# Side-chain requirements of a nanobody interface with a HigA antidote protein

The target was a HigA-family addiction module antidote protein from Pseudomonadota, the antitoxin of a toxin–antitoxin pair.

Target sequence: MTRISNPPHPGETLREDVLPALGLTVTEAAAQLGVTRAALSRVLNGRAAISPEMALRIEGWLGIENGGRADLWLAEQLAYDLAQARAKGMPKVIRARA

Starting nanobody (VHH) sequence: EVQLVESGGRLVRTGGSLRLSCAASGFILFLFTMGWFRQAPGKEREVVAAIRASRGTSWHADFVKGRFTISRDNAKNTVYLQMNSLKPEDTAVYYCAAQGPLRGSIDPGLYDYWGQGTQVTVSS

This is the structural model for those sequences.
Amino acid sequence: MTRISNPPHPGETLREDVLPALGLTVTEAAAQLGVTRAALSRVLNGRAAISPEMALRIEGWLGIENGGRADLWLAEQLAYDLAQARAKGMPKVIRARA
Amino acid sequence: EVQLVESGGRLVRTGGSLRLSCAASGFILFLFTMGWFRQAPGKEREVVAAIRASRGTSWHADFVKGRFTISRDNAKNTVYLQMNSLKPEDTAVYYCAAQGPLRGSIDPGLYDYWGQGTQVTVSS
Repeated sequence: MTRISNPPHPGETLREDVLPALGLTVTEAAAQLGVTRAALSRVLNGRAAISPEMALRIEGWLGIENGGRADLWLAEQLAYDLAQARAKGMPKVIRARA
Repeated sequence: EVQLVESGGRLVRTGGSLRLSCAASGFILFLFTMGWFRQAPGKEREVVAAIRASRGTSWHADFVKGRFTISRDNAKNTVYLQMNSLKPEDTAVYYCAAQGPLRGSIDPGLYDYWGQGTQVTVSS
């Protein structure tokens, strides 16, 4: 799969694409999502993962028609986390044996 | 209801120019990555260009670099493809497509919404 850009933390997508598209400050978005500004800020800056609860809040907030499906946001967080783990090198393990 | 409607396809001579438009409704364009794809008879659909509507960051396939330019007008919920120096091999049906904010891919399988296409024919 070839992407236009390197796969970012999904919080970056919220910060760089979603909030500007909606014309919202972090404070306003946090209020709409029903979370504290600090909690949202950690996600936007890649310091916290998008939790299942946050993903559901995003789904209700954006709507499915605007790309808000919770499962997609969680899948992107998983993809980011796995890519970061791979960049640190594969852990040493022994091939499974019966 | 989400809709993408392409327009502007027509017959043009080699070396000519043409501008395609894609009008979007039912979603906020600014949240999406938009793409132009094309499919010639007997060929697979291929990506031509893509743009992240919020940032304006764009990508163009090597076979169209320097000739085609994707752009958007978020106020009009519209995406454009300016096609210059057209060649007969550019003859195809051109499709507009949209991909939600999480993905910035050129893979057609990741695009959620598709238009019905507009025919571009380039004569010798």

The site on the target combined helical surfaces, spanning P10 to L22 and L72 to E76, with the N-terminal segment and the loop from I64 to G67. It offered both hydrophobic side chains, such as V18, L72 and W73, and acidic ones, such as D17 and E76. Residues are numbered sequentially along each chain, without an antibody numbering scheme.

All structures and binding effects described here came from computation rather than experiment. Each design was made from the best one so far, called the parent, and compared with it. Substitutions were always in the binder.

## CDR1 and the base of CDR3

The L31→Q design, altered in CDR1, ranked lower than the starting nanobody. Binder L31 had rested against target V18, A21 and N66, whereas the glutamine variant could not be placed reliably. A polar amide was probably a poor match for this largely nonpolar patch.

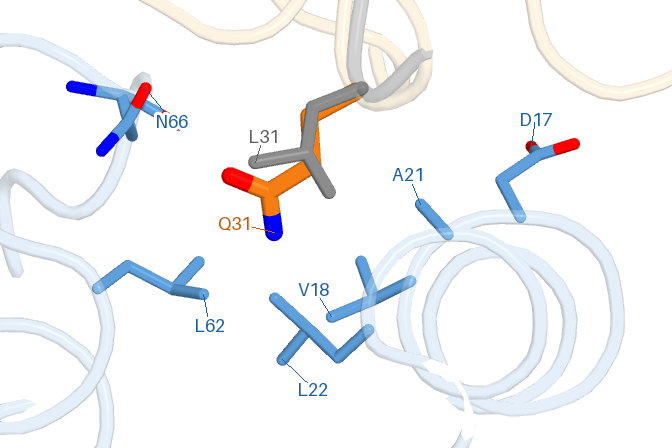
L31→Q overlaid on the parent's pose near target V18, A21 and N66, with the old side chain in gray, the new one in orange and target residues in blue. These views use one predicted model apiece and draw its polar contacts as dashes; the text goes by what most predictions agree on, which may be fewer bonds.

With D112→M, at the base of CDR3, the modelled interaction became stronger. The aspartate had no stable contact with the target, and the methionine only grazed target I64. So marginal a contact explained little, although removing a negative charge near target E65 may have helped. This design became the parent.

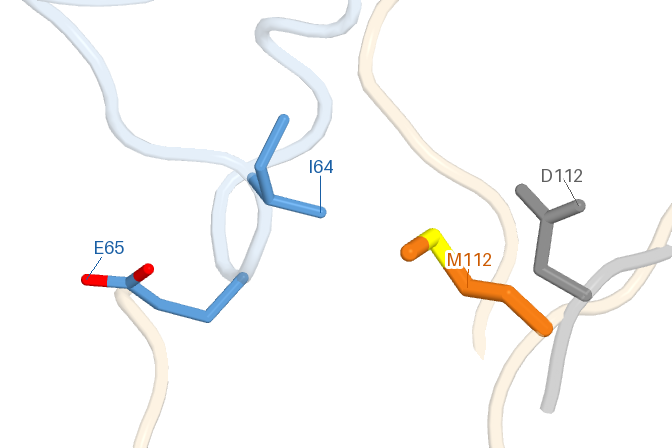
D112→M beside target I64 and E65.

## CDR3 and CDR2 against the helices

L102→V, in CDR3, was predicted to be damaging. The leucine had reached target T13, L72, W73 and E76, but valine retained only E76, and the neighbouring binder R103 lost its packing and salt bridge with that residue. In this version of the loop, the shorter, β-branched side chain apparently could not span the same surface.

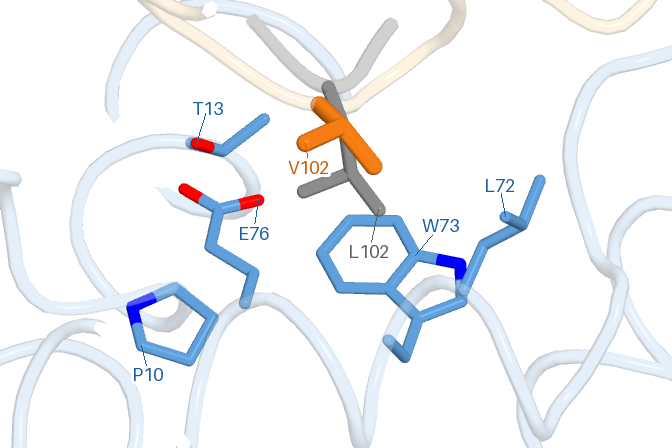
L102→V among target P10, T13, L72, W73 and E76.

The CDR2 substitution A53→P weakened the modelled interaction. Proline lay against target D17, where alanine had made no lasting contact, but binder R55 exchanged its salt bridge to D17 for one to target E16. The rigid ring may have reshaped the loop at a cost that the added contact did not repay.

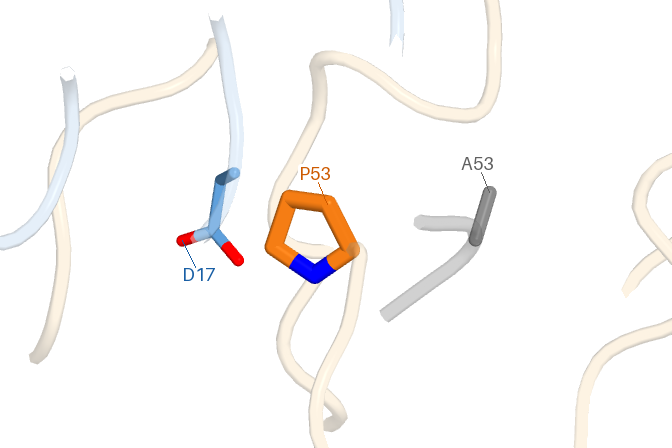
A53→P next to target D17.

## Nonpolar and charged contacts in CDR1 and CDR3

A design combining F30→Y, L31→D and Y113→K ranked far lower than the parent. Binder F30 had touched target A21, L31 had covered the patch at target V18, and Y113 had formed a hydrogen bond to the backbone of target E65. The variant had no dependable pose. Placing a carboxylate on a nonpolar surface was a plausible cause, consistent with L31→Q, but the three effects could not be separated.

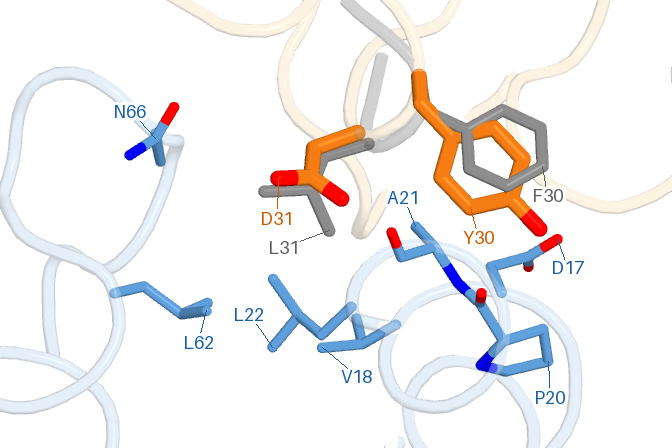
L31→D and F30→Y superimposed on the parent's pose, near target V18, P20, A21 and N66.

The R103→L design was predicted to bind more weakly. Arginine had packed against target E76 and formed a salt bridge with it, while leucine only brushed target R3 and E76. Binder G104 and I106 gained main-chain hydrogen bonds with target I4 and T2, respectively, and binder S105 met target M1. In this parent, those gains seemingly fell short of replacing the ion pair.

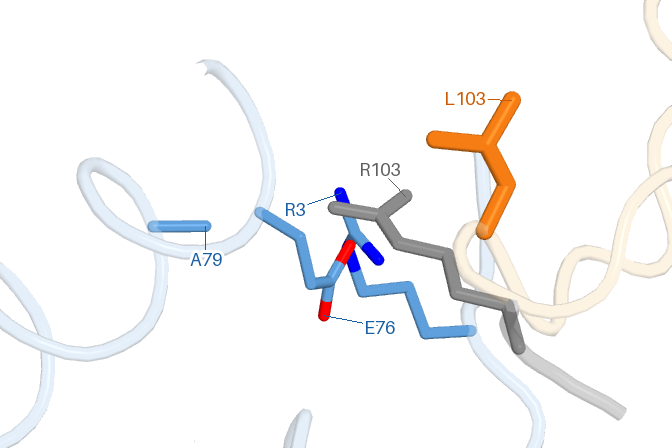
R103→L with target R3, E76 and A79.

F32→D was predicted to be severely damaging. The CDR1 phenylalanine had lain against target N66, and no reliable arrangement of the complex emerged with aspartate. The loss of a broad aromatic surface offered one explanation, perhaps compounded by repulsion from target E65.

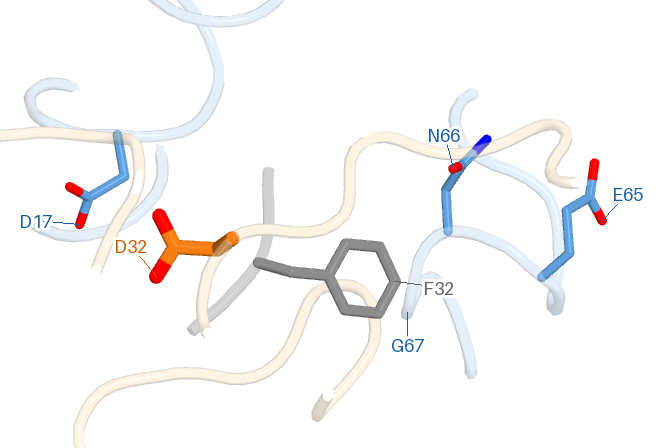
F32→D laid onto the parent's pose, with target D17, E65, N66 and G67.

Together, T57→S, P101→V and L102→V lowered the ranking. Binder T57 had no persistent target contact, P101 had sat against target G67, and L102 had covered the surface around target W73. The new pose was too uncertain to interpret. L102→V had already been unfavourable alone in this parent, so the result said little about the other two substitutions.

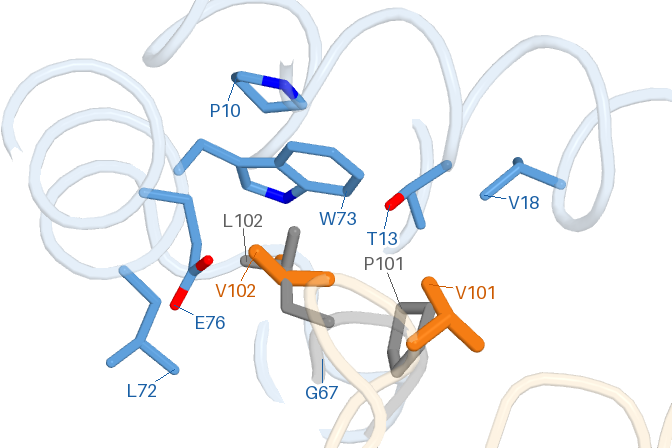
L102→V and P101→V amid target T13, V18, G67, L72, W73 and E76.

The modelled interaction became much weaker with I28→T. This CDR1 isoleucine had packed against target N66 and hydrogen-bonded to it through its backbone, but the threonine variant could not be positioned with confidence. Threonine keeps the β-branch while being smaller and more polar, which suggested that nonpolar bulk mattered here, either for contact or for loop shape.

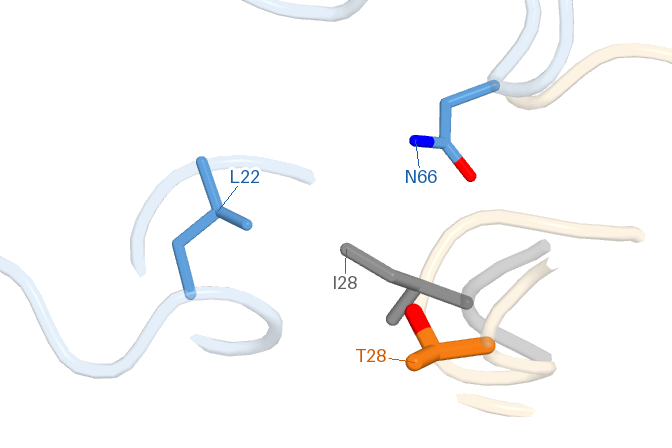
I28→T overlaid on the parent's pose beside target L22 and N66.

## The surface around target W73 and D17

A design carrying F30→S, L102→V and G104→Y ranked higher and became the parent. Serine preserved the contact that phenylalanine had made with target A21. Valine lost target T13 but this time held L72, W73 and E76, and tyrosine lightly touched target I4, where glycine had lacked a steady contact. Since L102→V alone had been unfavourable, one or both of its companions presumably compensated for it or changed how it fitted.

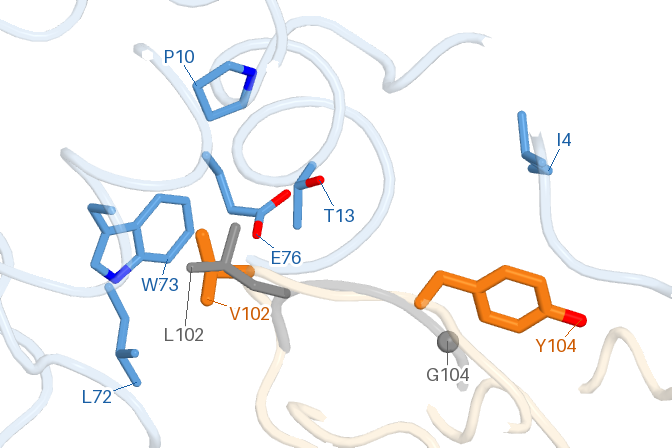
L102→V and G104→Y with target I4, T13, L72, W73 and E76.

The combination of I28→T, R55→G and P101→A was predicted to bind far more weakly. Threonine kept the backbone hydrogen bond to target N66 but replaced packing with a further hydrogen bond. Glycine removed the salt bridge to target D17, and packing against D17 passed from binder S54 to A53. Proline had fitted against target V18, G67 and W73, whereas alanine made only glancing contacts. All three CDRs were affected, so no single substitution could be blamed.

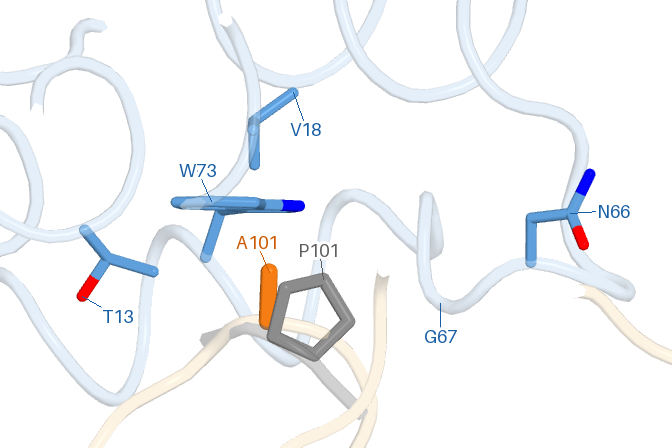
P101→A among target T13, V18, N66, G67 and W73.

F32→R, V102→I and D107→K together ranked far lower. Arginine still lay against target N66 and added hydrogen bonds to the backbone of target I64 and E65. Isoleucine kept target W73 but traded L72 and E76 for T13, V18 and G67, while lysine, replacing an unengaged aspartate, just reached target M1. Among other rearrangements, binder P101 left target G67 and binder Y113 lost its hydrogen bond to target E65. With gains as well as losses, the contacts did not readily explain so large a decline.

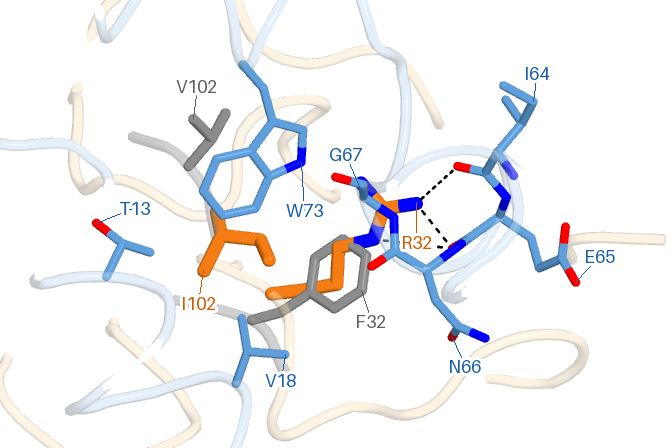
V102→I and F32→R with target T13, V18, W73 and the I64–G67 loop.

Introduced into the current parent, A53→P was again predicted to be damaging. Proline once more added a contact with target D17, while binder S54 lost its packing and R55 its salt bridge with that residue. The same ion pair had now been lost in two backgrounds, suggesting that proline disturbed the way CDR2 presented its arginine.

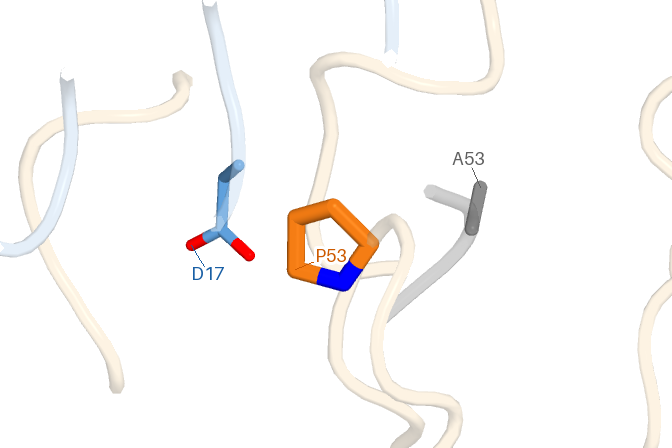
A53→P and target D17.

## The target's N-terminal segment and the loop at target N66

R103→L, now made alongside S30, V102 and Y104, produced a design predicted to bind far more tightly, and it was carried forward. Leucine gave up the salt bridge to target E76 but packed against both E76 and target M1. In CDR2, A53 met target D17, S54 moved its hydrogen bond from the side chain of D17 to its backbone, and R55 gained a salt bridge to target E12. Binder I28 lost its contacts with target N66.

The same substitution had earlier ranked lower, with the leucine scarcely engaged. The intervening changes may have positioned CDR3 so that a nonpolar side chain could pack there, a reminder that an outcome in one parent need not hold in another.

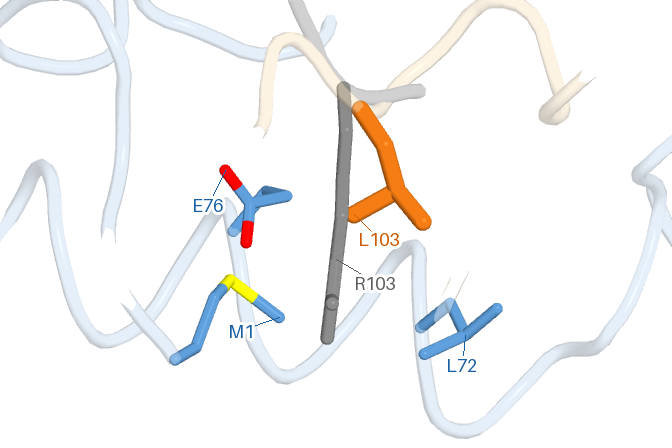
R103→L with target M1, L72 and E76.

With S58→T, Y104→H and S105→D, the modelled interaction weakened. Binder position 58 had no steady target contact before or after. Y104 had by now been packing against target I4 and sharing a main-chain hydrogen bond with it, whereas histidine merely skimmed target M1, T13 and D17. Aspartate replaced the serine's hydrogen bond to the backbone of target T2 with one to that of R3, and rested against T2. Binder W59 also left target I4, making disengagement from I4 a possible, though not isolated, cause.

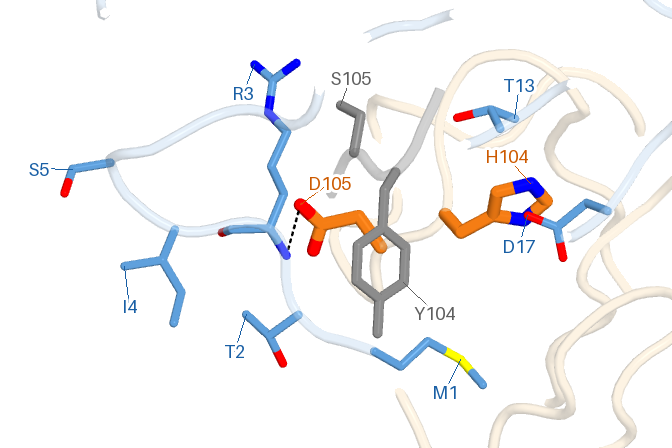
Y104→H and S105→D beside target M1 to S5, T13 and D17.

The F32→T design ranked far below the parent. Threonine lost the phenylalanine's packing against target N66 and found no stable replacement, and the CDR2 contacts around target D17 were rearranged. Because a neutral residue was also costly here, charge alone was unlikely to explain the sensitivity of this position. The aspartate, arginine and threonine variants were all consistent with a need for the aromatic ring, although arginine was never tested alone.

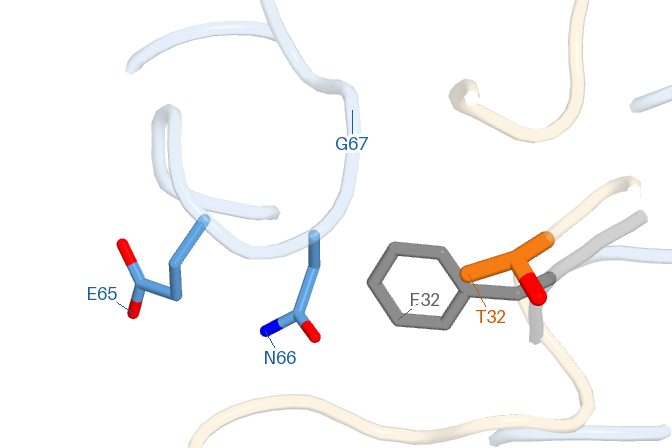
F32→T near target E65, N66 and G67.

On its own, S105→D was predicted to be advantageous, and this design became the parent. Serine had offered a hydrogen bond to the backbone of target T2. Aspartate bonded to the backbone of both T2 and R3 and packed against M1 and T2, while binder D107 gained a hydrogen bond to the backbone of target M1 and binder L103 left M1. A carboxylate readily accepts hydrogen bonds from backbone amides and probably suited this positively charged end of the target. The earlier decline with three substitutions therefore appeared to depend on S58→T, Y104→H or both.

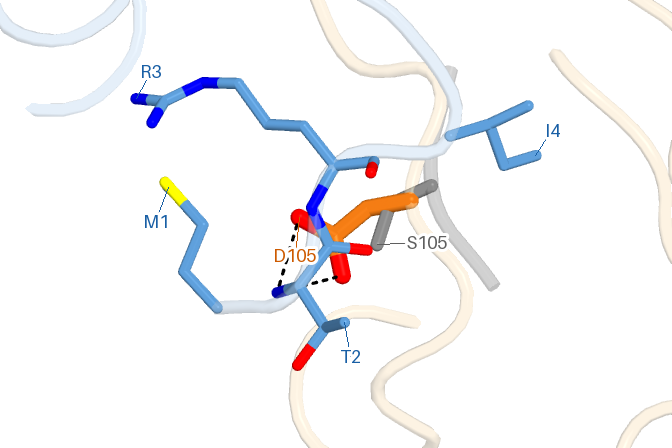
S105→D alongside target M1, T2, R3 and I4.

I106→L made the modelled interaction much weaker. Leucine retained the main-chain hydrogen bond with target T2 and the packing against T2 and I4, and even added target R3. However, the adjacent binder D105 lost its contact with target M1 and its hydrogen bonds to T2 and R3. Binder I28 and R52 regained contacts with target N66 and D17, respectively, without offsetting the decline. The β-branched isoleucine, which favours extended backbone conformations, may have kept this stretch of CDR3 aligned with the target.

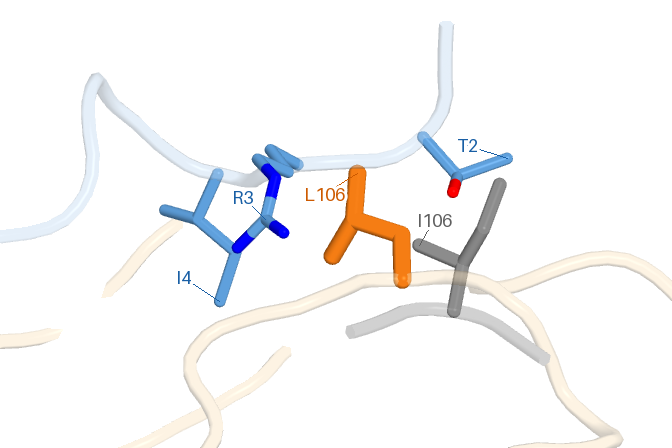
I106→L with target T2, R3 and I4.

## The assembled interface

The best design overall carried F30→S, L102→V, R103→L, G104→Y, S105→D and D112→M. It ranked far higher than the starting nanobody, and its interface was predicted with confidence.

Final sequence: EVQLVESGGRLVRTGGSLRLSCAASGFILSLFTMGWFRQAPGKEREVVAAIRASRGTSWHADFVKGRFTISRDNAKNTVYLQMNSLKPEDTAVYYCAAQGPVLYDIDPGLYMYWGQGTQVTVSS

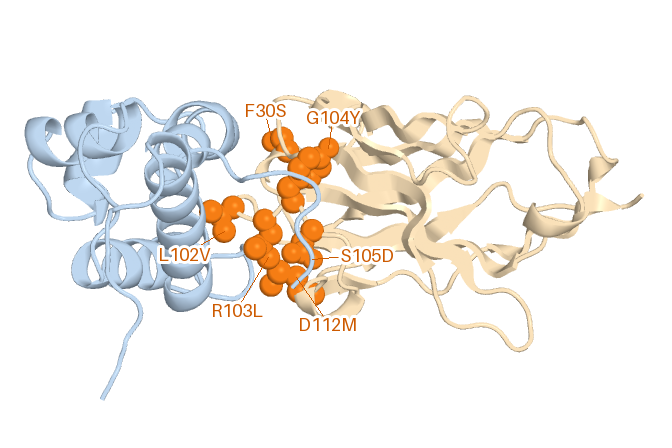
The whole final complex, with the target in pale blue, the binder in pale orange and the side chains that differ from the start as orange spheres.

The predictions favoured a binder that combined nonpolar packing against the helices with backbone pairing along the target's N-terminal segment. In CDR1, this meant a hydrophobic L31 against target V18 and A21 and an aromatic F32 against target N66. Isoleucine was also preferred to threonine at binder position 28, although its contacts did not persist in the final complex. In CDR2, S54 supplied hydrogen bonds and R55 a positive charge to the acidic surface formed by target E12, E16 and D17.

In CDR3, the favoured arrangement placed P101 against target V18 and G67, and aliphatic V102 and L103 on the surface of target L72, W73 and E76. Aromatic Y104, acidic D105 and β-branched I106 ran along target M1 to I4, while M112 and Y113 met target E65. V102 and L103 were favoured only in designs that also carried S30 and Y104.

The predictions argued against the polar replacements tried at binder positions 28, 31 and 32, against proline at 53 and against leucine at 106. The last two each added a contact while a nearby residue lost its own, so the substitutions to be wary of included those that looked better locally but disturbed the rest of the loop.